Side-chain edits at the interface of an antibody Fv with ComFB

The starting design is an antibody Fv modelled against competence protein ComFB from Bacillus subtilis, with loops from both chains resting on the target. All structures described here are computational predictions, and each outcome is calculated at the modelled interface rather than measured.

Target sequence: MLVNSKEIVMKELLDRYMDQLHMACTCQVCQNDVLALSLNKVSPSYVTDFKKIAYTKAELVDKQKNTAMLVILAESAAVVSESPSDLCQTKQEEAFIN

Starting design: VH: QVQLVQSGAEVKKPGSSVKVSCKASGGTFDTGHLHWVRQAPGQGLEYLGYINPNSDSTNYNEKFKGRVTITADKSTSTAYMELSSLRSEDTAVYYCARKQGPRRKYYHDYWGQGTMVTVSS VL: DVVMTQSPLSLPVTLGQPASISCRSSQSLLFLFGFDGDYWFQQRPGQSPRRLIYKASDRDSGVPDRFSGSGSGTDFTLKISRVEAEDVGVYYCMQFLAVPYTFGQGTKLEIK

The two are predicted to dock like this:
């Protein structure tokens, strides 16, 4: 297996703090856009061993590392909220309702 | 309009399980977390956990140590909370709730009507 | 777990007078960019809870401006500038920073 452990960690942080990030829309498209913007701002960490994934997840309790990734998530959430993709489910639903 | 409609009241014996449903309507089910909270008669609010319906990711209050299971079914827009090994202390009104990200920067929460679960011999 | 401590637990108020409820957390709720994880809920008799305040001071949509939240870090306050009859109920503060999210004990507001 070959996995970027940053994808797993960042997705878990987004999942854990989604409501606290106050995204304008939390549909899957917007979540993926936040995740993509965030991952493009961090160095990848590829692993081939499931043990390494578990150790990377355990680092989520490290406040200093946790805070740095949360800042990146918050910045990405703001960008996506101001300019959601045309694929955003809320944006498409608003066109129908309005 | 988002609505959360919960299943009806239940009376259970100690040691059994209860599964409460929470059906969402009037909006997308897969936006944000769905939370479960309970309130014993005459008491305050107690958090049980959440599910992200998109990923099925869950996070539980450790107090319940594997007695609580939260699931979601996107095809029916329904979440479930199952509490096993019931005790008399589990007698409470159980609420589902969600925070919906604003469609037009409209911040609001939505709560189910509550489901009374009574645990008695 | 973060402990949320409310005072008072019982709050009789004369109609038209102000009310103030305090909440203290056992640890700082400060999050990114000055965001505080203190939220306030109202539960009217016989009803489900409803959120009034998020991020310590921001009102939810449709919440009257007589409700205001303030505070930072560990000390938070909900104020009602002029109590109305519809404000009767129980008010809860909540920390929304770390699971398990925890509530204060509740403050029962009554018209005397």
């Amino acid at each position: 297996m070959l996995v970027n452990s940053k994808e797993i960690v960042m997705k878990e942080l987004l999942d854990r703090y989604m409501d606290q990030l106050h995204m304008a829309c939390t549909c899957q498209v917007c979540q993926n856009d936040v995740l993509a913007l965030s991952l493009n701002k961090v160095s990848p960490s590829y692993v081939t061993d499931f043990k390494k994934i578990a150790y990377t997840k355990a680092e989520l309790v490290d406040k200093q590392k946790n805070t740095a990734m949360l800042v990146i998530l918050a910045e990405s959430a703001a960008v996506v909220s101001e300019s959601p993709s045309d694929l955003c489910q809320t944006k498409q639903e608003e066109a129908f309702i309005n | 309009q988002v609505q959360l409609v919960q299943s009806g009241a239940e009376v259970k014996k100690p040691g059994s399980s209860v599964k409460v449903s929470c059906k969402a309507s009037g909006g997308t089910f897969d936006t944000g977390h769905l939370h479960w909270v309970r309130q014993a008669p005459g008491q305050g609010l107690e958090y049980l956990g959440y599910i992200n319906p998109n990923s099925d990711s869950t996070n539980y209050n450790e107090k319940f140590k594997g007695r609580v299971t939260i699931t979601a079914d996107k095809s029916t827009s329904t979440a479930y909370m199952e509490l096993s090994s019931l005790r008399s202390e589990d007698t409470a009104v159980y609420y589902c709730a969600r925070k919906q990200g604003p469609r037009r920067k409209y911040y609001h929460d939505y709560w189910g009507q509550g489901t009374m679960v009574t645990v008695s011999s | 777990d973060v402990v949320m401590t409310q005072s008072p637990l019982s709050l009789p108020v004369t109609l038209g007078q102000p009310a103030s409820i305090s909440c203290r957390s056992s640890q700082s709720l400060l999050f990114l960019f000055g965001f505080d994880g203190d939220y306030w809920f109202q539960q009217r008799p016989g009803q489900s809870p409803r959120r009034l305040i998020y991020k310590a001071s921001d009102r939810d949509s449709g919440v009257p401006d007589r409700f205001s939240g303030s505070g930072s870090g560990t000390d938070f306050t909900l104020k009602i500038s002029r109590v109305e009859a519809e404000d009767v109920g129980v008010y809860y503060c909540m920390q929304f920073l770390a699971v398990p999210y925890t509530f204060g004990q509740g403050t029962k507001l009554e018209i005397k």

Binder residues carry H: or L: for the heavy or light chain, and target residues have no prefix; numbering is sequential along each chain. At the outset, H:His33, H:Asn52 and H:Ser57 hydrogen-bond to Asp15, and H:His35 to Asp19. Light-chain aromatics gather around Gln20 and His22, while the first light-chain loop lies across the nonpolar patch of Leu70, Val71 and Ala74. Each trial modifies the best design so far, called the parent sequence.

1. H:Y107I leaves computed binding about the same. The tyrosine, in the third heavy-chain loop, only grazes His22, and isoleucine makes no lasting contact, so the ring appears dispensable. The parent sequence is retained.

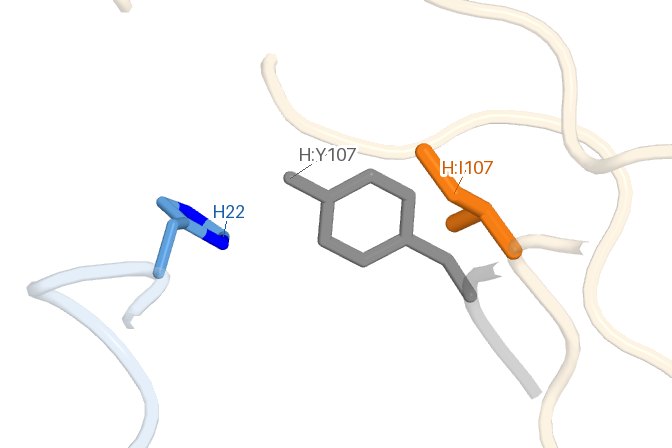
H:Y107I beside His22, with the old side chain in gray, the new one in orange and target residues in blue. The close-ups each come from a single predicted structure, whose polar contacts are dashed; the text goes by what most predictions agree on, which may be fewer bonds.

2. H:G32P + H:H33Q + H:G101K + L:F96D is predicted to impair binding severely and is discarded. In the parent sequence, the H:Gly32 backbone bonds to Thr26, H:His33 lies against Met18 and Asp19, H:Gly101 skims Met23 and Ala24, and L:Phe96 covers Asp19 and Gln20. The variant cannot be placed reliably, so its contacts are unknown. A stiffened backbone and a negative charge near Asp19 are plausible liabilities.

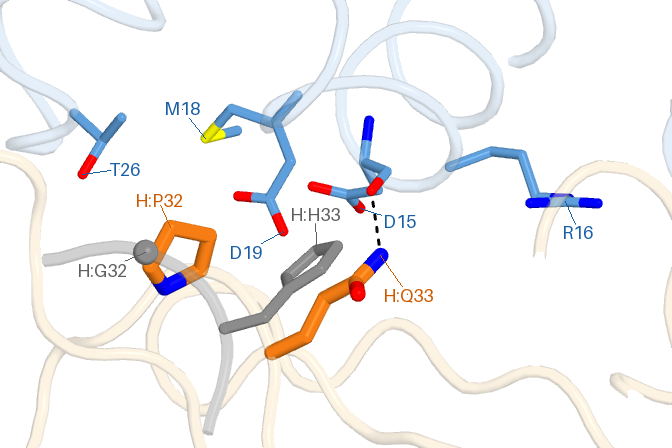
H:H33Q + H:G32P, shown with Asp15, Arg16, Met18, Asp19 and Thr26.

3. H:H33Q alone comes out behind in the prediction. Glutamine keeps the hydrogen bond to the Asp15 backbone but loses the ring's packing against Met18 and Asp19. The neighbouring bond from H:His35 to Asp19 also disappears, suggesting a looser fit, and the edit is set aside.

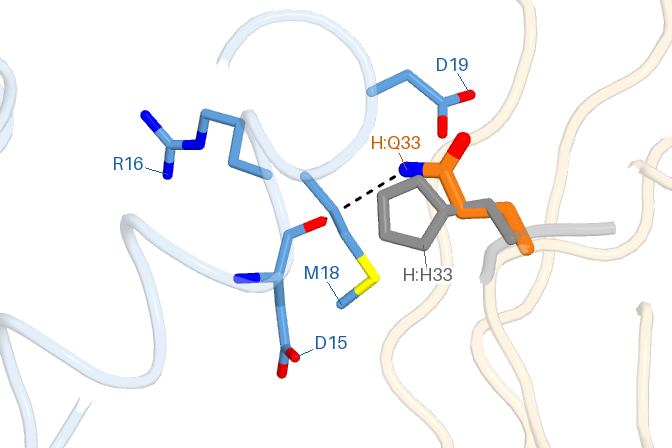
H:H33Q with Asp15, Arg16, Met18 and Asp19.

4. With H:T31S + L:F35Y, computed binding is essentially unchanged. H:Ser31 trades threonine's packing on Thr26 for a backbone hydrogen bond to Gln31, while L:Tyr35 stays against His22 and bonds to the Gln20 backbone. New polar contacts may simply offset lost packing, and neither edit is kept.

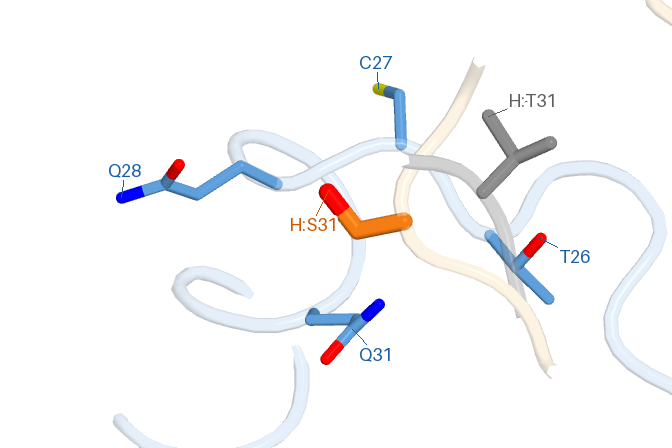
H:T31S with Thr26, Cys27, Gln28 and Gln31.

5. H:Y107I + L:G34R is predicted to improve binding and becomes the parent sequence. H:Ile107 again has no stable contact, but L:Arg34 reaches Ala74, whereas glycine offered nothing steady. Since H:Y107I alone is neutral, the arginine is the likely source of the gain, presumably through the nonpolar part of its long side chain.

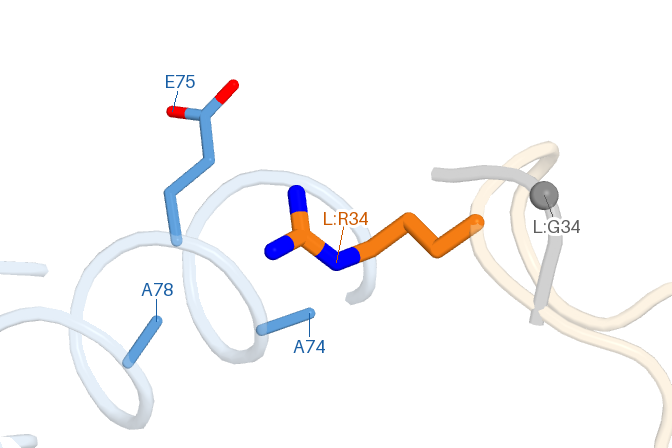
L:G34R near Ala74, Glu75 and Ala78, with the old binder superimposed on the new pose.

6. Under H:H33R + H:S57Y + H:R103K + L:F31N, computed binding goes down, and the set is rejected. H:Arg33 forms a salt bridge with Asp19, and H:Lys103 engages Glu94. However, H:Tyr57 replaces a hydrogen bond to Asp15 with packing, and L:Asn31 gives up aromatic packing against Tyr17 and Gln20. These losses may outweigh the new charge pair, although no edit is isolated.

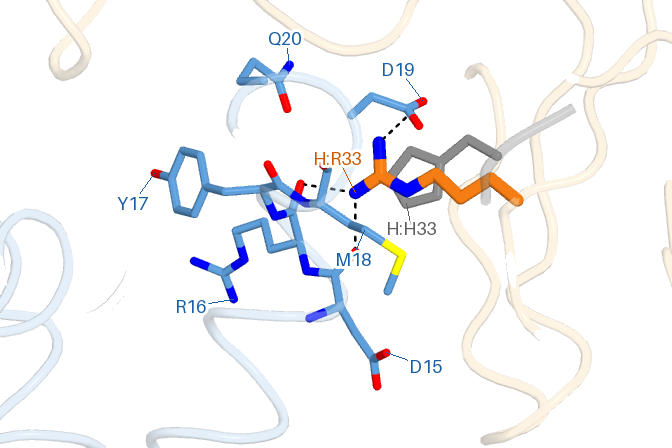
H:H33R with the target stretch from Asp15 to Gln20.

7. H:N54Y + H:R103L + L:R34F + L:K55Q comes out roughly level in the prediction and is not adopted. In a shifted pose, H:Leu103 nestles among Ala24, Pro84, Thr90, Lys91 and Glu94, H:Tyr54 bonds to Asn32 instead of Gln28, and L:Gln55 bonds to His22. Packing lost elsewhere at Asp15, Asp19 and Thr26 may cancel these additions. L:Phe34 still meets Ala74, so that contact needs no charge.

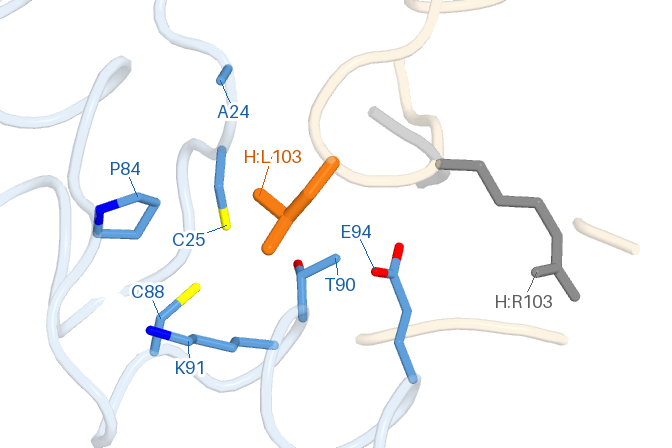
H:R103L with Ala24, Pro84, Thr90, Lys91 and Glu94, the old binder overlaid on the new pose.

8. With H:T31S + H:H33Q + H:K99L + L:L32V, computed binding goes up, and all four edits enter the parent sequence. H:Gln33 bonds to the backbones of Asp15 and Arg16 and engages Asp19, from which H:Leu99 largely withdraws. H:Ser31 stays on Thr26, and the smaller L:Val32 still covers Leu70 and Val71. Given trial 3, glutamine's value seems to depend on its surroundings; removing the lysine may let it settle beside Asp19, but the gain belongs to the set.

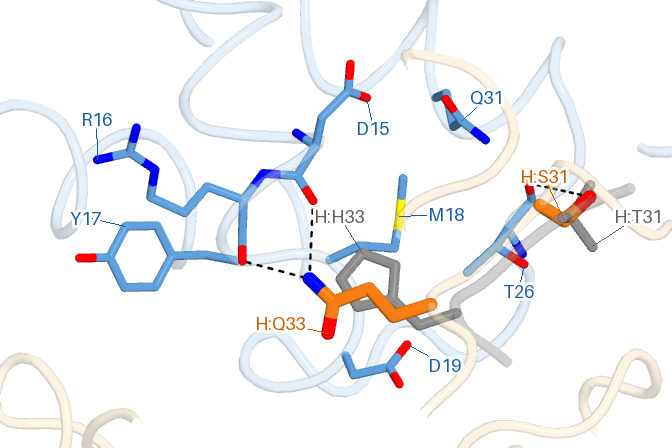
H:H33Q + H:T31S with Asp15, Arg16, Asp19, Thr26 and Gln31.

9. L:F35Y makes no appreciable difference to predicted binding and is not retained. Tyrosine preserves the ring contact with His22 and adds hydrogen bonds to that residue and the Gln20 backbone. These may only repay the cost of removing water from the hydroxyl, consistent with trial 4.

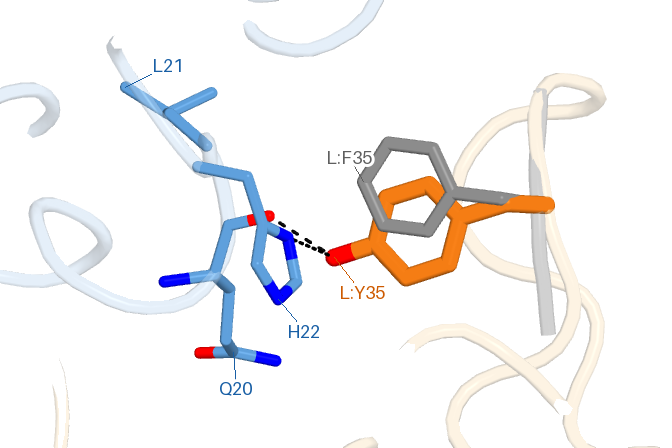
L:F35Y with Gln20, Leu21 and His22.

10. H:S31N comes out slightly ahead in the prediction and is carried forward. Asparagine, like serine, rests on Thr26 and bonds to it through the backbone, so the contacts do not explain this small gain.

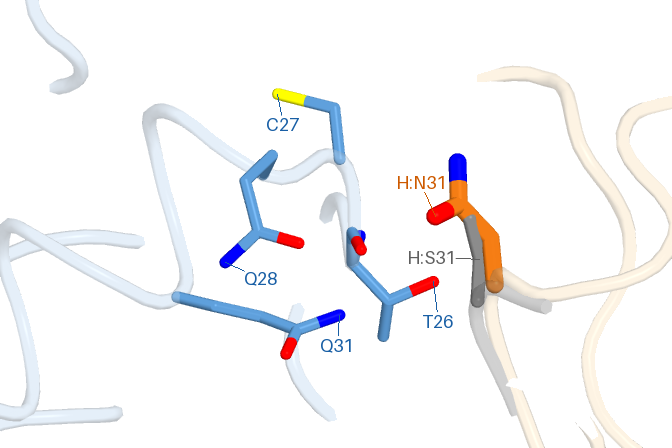
H:S31N with Thr26, Cys27, Gln28 and Gln31.

11. H:G32P + H:P102L is predicted to impair binding and is dropped. Both positions touch the target only lightly before and after, but H:Asn31 leaves Thr26 and H:Tyr50 loses its bond to the Arg16 backbone. Adding one proline and removing another may reshape the loops and displace their neighbours.

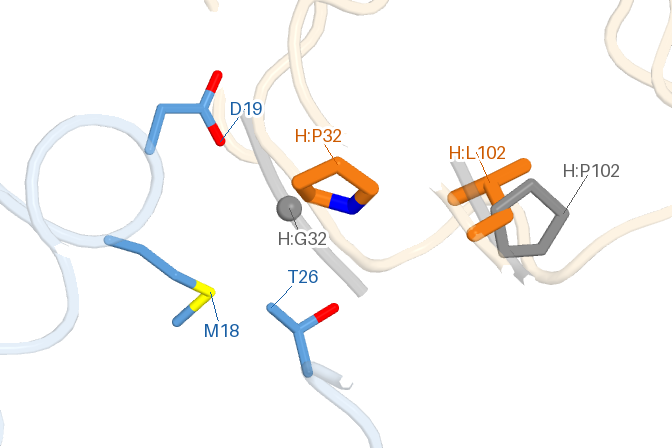
H:G32P + H:P102L with Met18, Asp19 and Thr26.

12. After H:D30S, computed binding holds about steady. Neither aspartate nor serine contacts the target consistently, suggesting that this charge in the first heavy-chain loop matters little. The parent sequence stands.

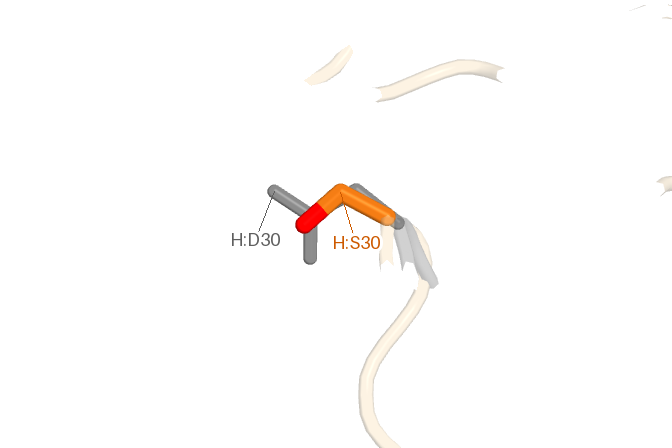
H:D30S, with no target residue near enough to be drawn.

13. H:D30S + H:Q33L + H:R104S + H:K105G comes out behind in the prediction and is rejected. H:Leu33 keeps the packing on Met18 and Asp19, but its side chain cannot hydrogen-bond to the target backbone. H:Ser104 forfeits arginine's salt bridge with Glu94, its bond to the Ser81 backbone and its packing on Ala24 and Pro84. These losses are the likelier causes, since H:Asp30 and H:Lys105 are peripheral.

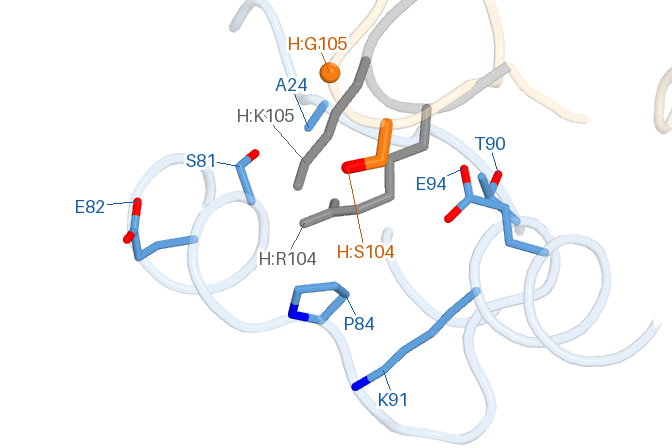
H:R104S + H:K105G with Ala24, Ser81, Pro84, Thr90 and Glu94.

14. With H:Q33V + H:R104S + L:F96D + L:L97V, computed binding goes down sharply, leaving the parent sequence in place. The pose shifts, H:Val33 retains only packing on Asp19, and H:Ser104 merely brushes Ala24. L:Asp96 replaces an aromatic ring with a carboxylate close to Asp19, probably adding repulsion despite a new bond to His22. L:Val97 preserves the backbone bond to Gln20.

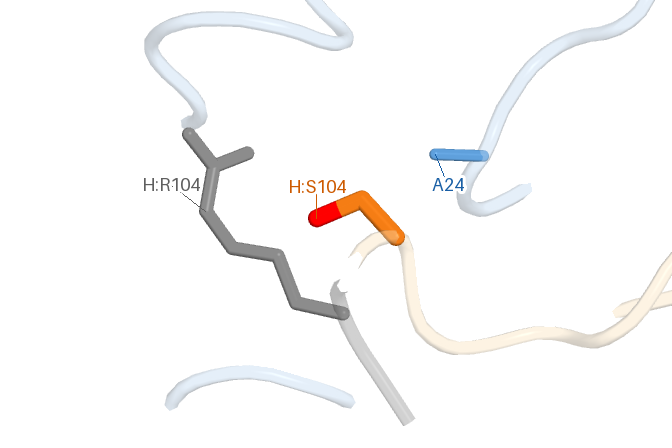
H:R104S beside Ala24, with the old binder superimposed on the new pose.

15. H:G32P + H:R104D + L:R34G + L:G37A falls far behind in the prediction and is discarded. H:Asp104 loses the arginine's network and carries the same charge as Glu94, while L:Gly34 surrenders Ala74. H:Pro32 meets Met18, but H:Asn31 again loses its packing on Thr26; L:Ala37, like the glycine before it, has no stable contact. Several losses probably add together.

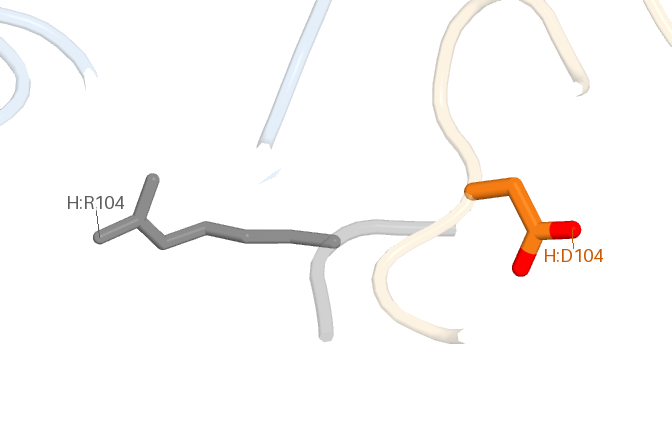
H:R104D, with the old binder overlaid on the new pose and no target residue within drawing range.

16. H:D30S + L:V99P is predicted to impair binding and is not kept. H:Ser30 only grazes Gln31 and is neutral alone, which implicates the proline. Neither L:Val99 nor L:Pro99 holds a target contact, but nearby L:Phe96 loses its backbone bond to Gln20, suggesting distortion of the third light-chain loop.

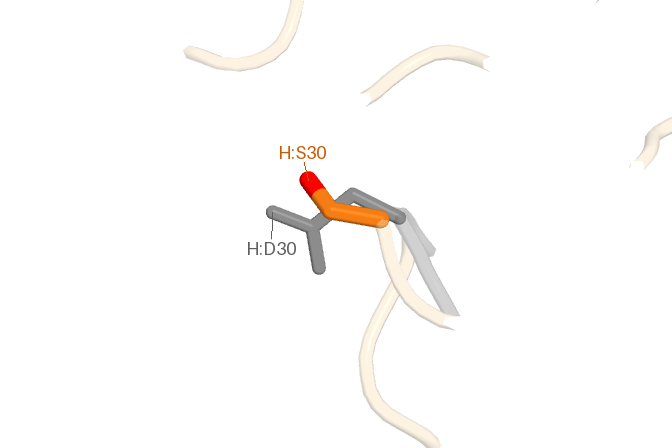
The H:D30S site, with no target residue close enough to show.

The best design overall is the parent sequence established in trial 10, which differs from the start by H:T31N + H:H33Q + H:K99L + H:Y107I + L:L32V + L:G34R. It comes out far ahead of the starting design in the prediction, with moderate confidence in the modelled interface.

Final design: VH: QVQLVQSGAEVKKPGSSVKVSCKASGGTFDNGQLHWVRQAPGQGLEYLGYINPNSDSTNYNEKFKGRVTITADKSTSTAYMELSSLRSEDTAVYYCARLQGPRRKYIHDYWGQGTMVTVSS VL: DVVMTQSPLSLPVTLGQPASISCRSSQSLLFVFRFDGDYWFQQRPGQSPRRLIYKASDRDSGVPDRFSGSGSGTDFTLKISRVEAEDVGVYYCMQFLAVPYTFGQGTKLEIK

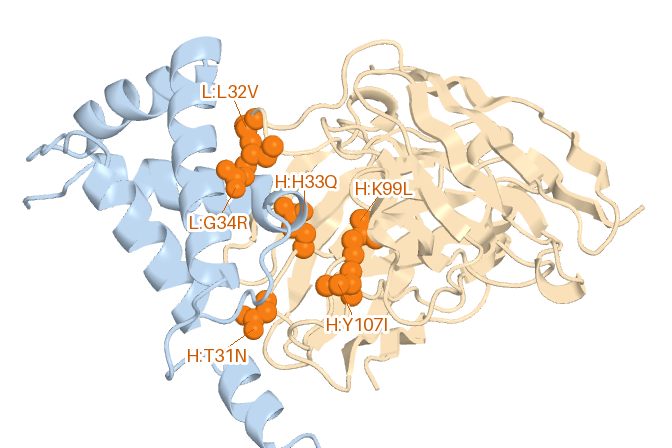
The whole final complex, with the target in pale blue, the binder in pale orange and side chains that differ from the start as orange spheres.

Against ComFB, the predictions favor hydrogen-bonding side chains facing Asp15, Arg16 and Asp19, supplied by H:His35, H:Tyr50, H:Ser55 and H:Gln33, the last favored only alongside other edits. They favor aromatics around Gln20 and His22, notably L:Phe31, L:Phe96, L:Tyr39 and either L:Phe35 or L:Tyr35. The patch from Leu70 to Ala74 suits nonpolar contact from L:Val32, L:Phe33 and a long side chain such as L:Arg34. H:Asn31 rests on Thr26, and H:Arg104 appears to supply the reach and positive charge suited to Glu94. Mostly on the evidence of combined edits, the predictions disfavor an acidic residue beside Asp19, aliphatic replacements for H:Gln33, short replacements for H:Arg104, and proline in place of H:Gly32 or L:Val99.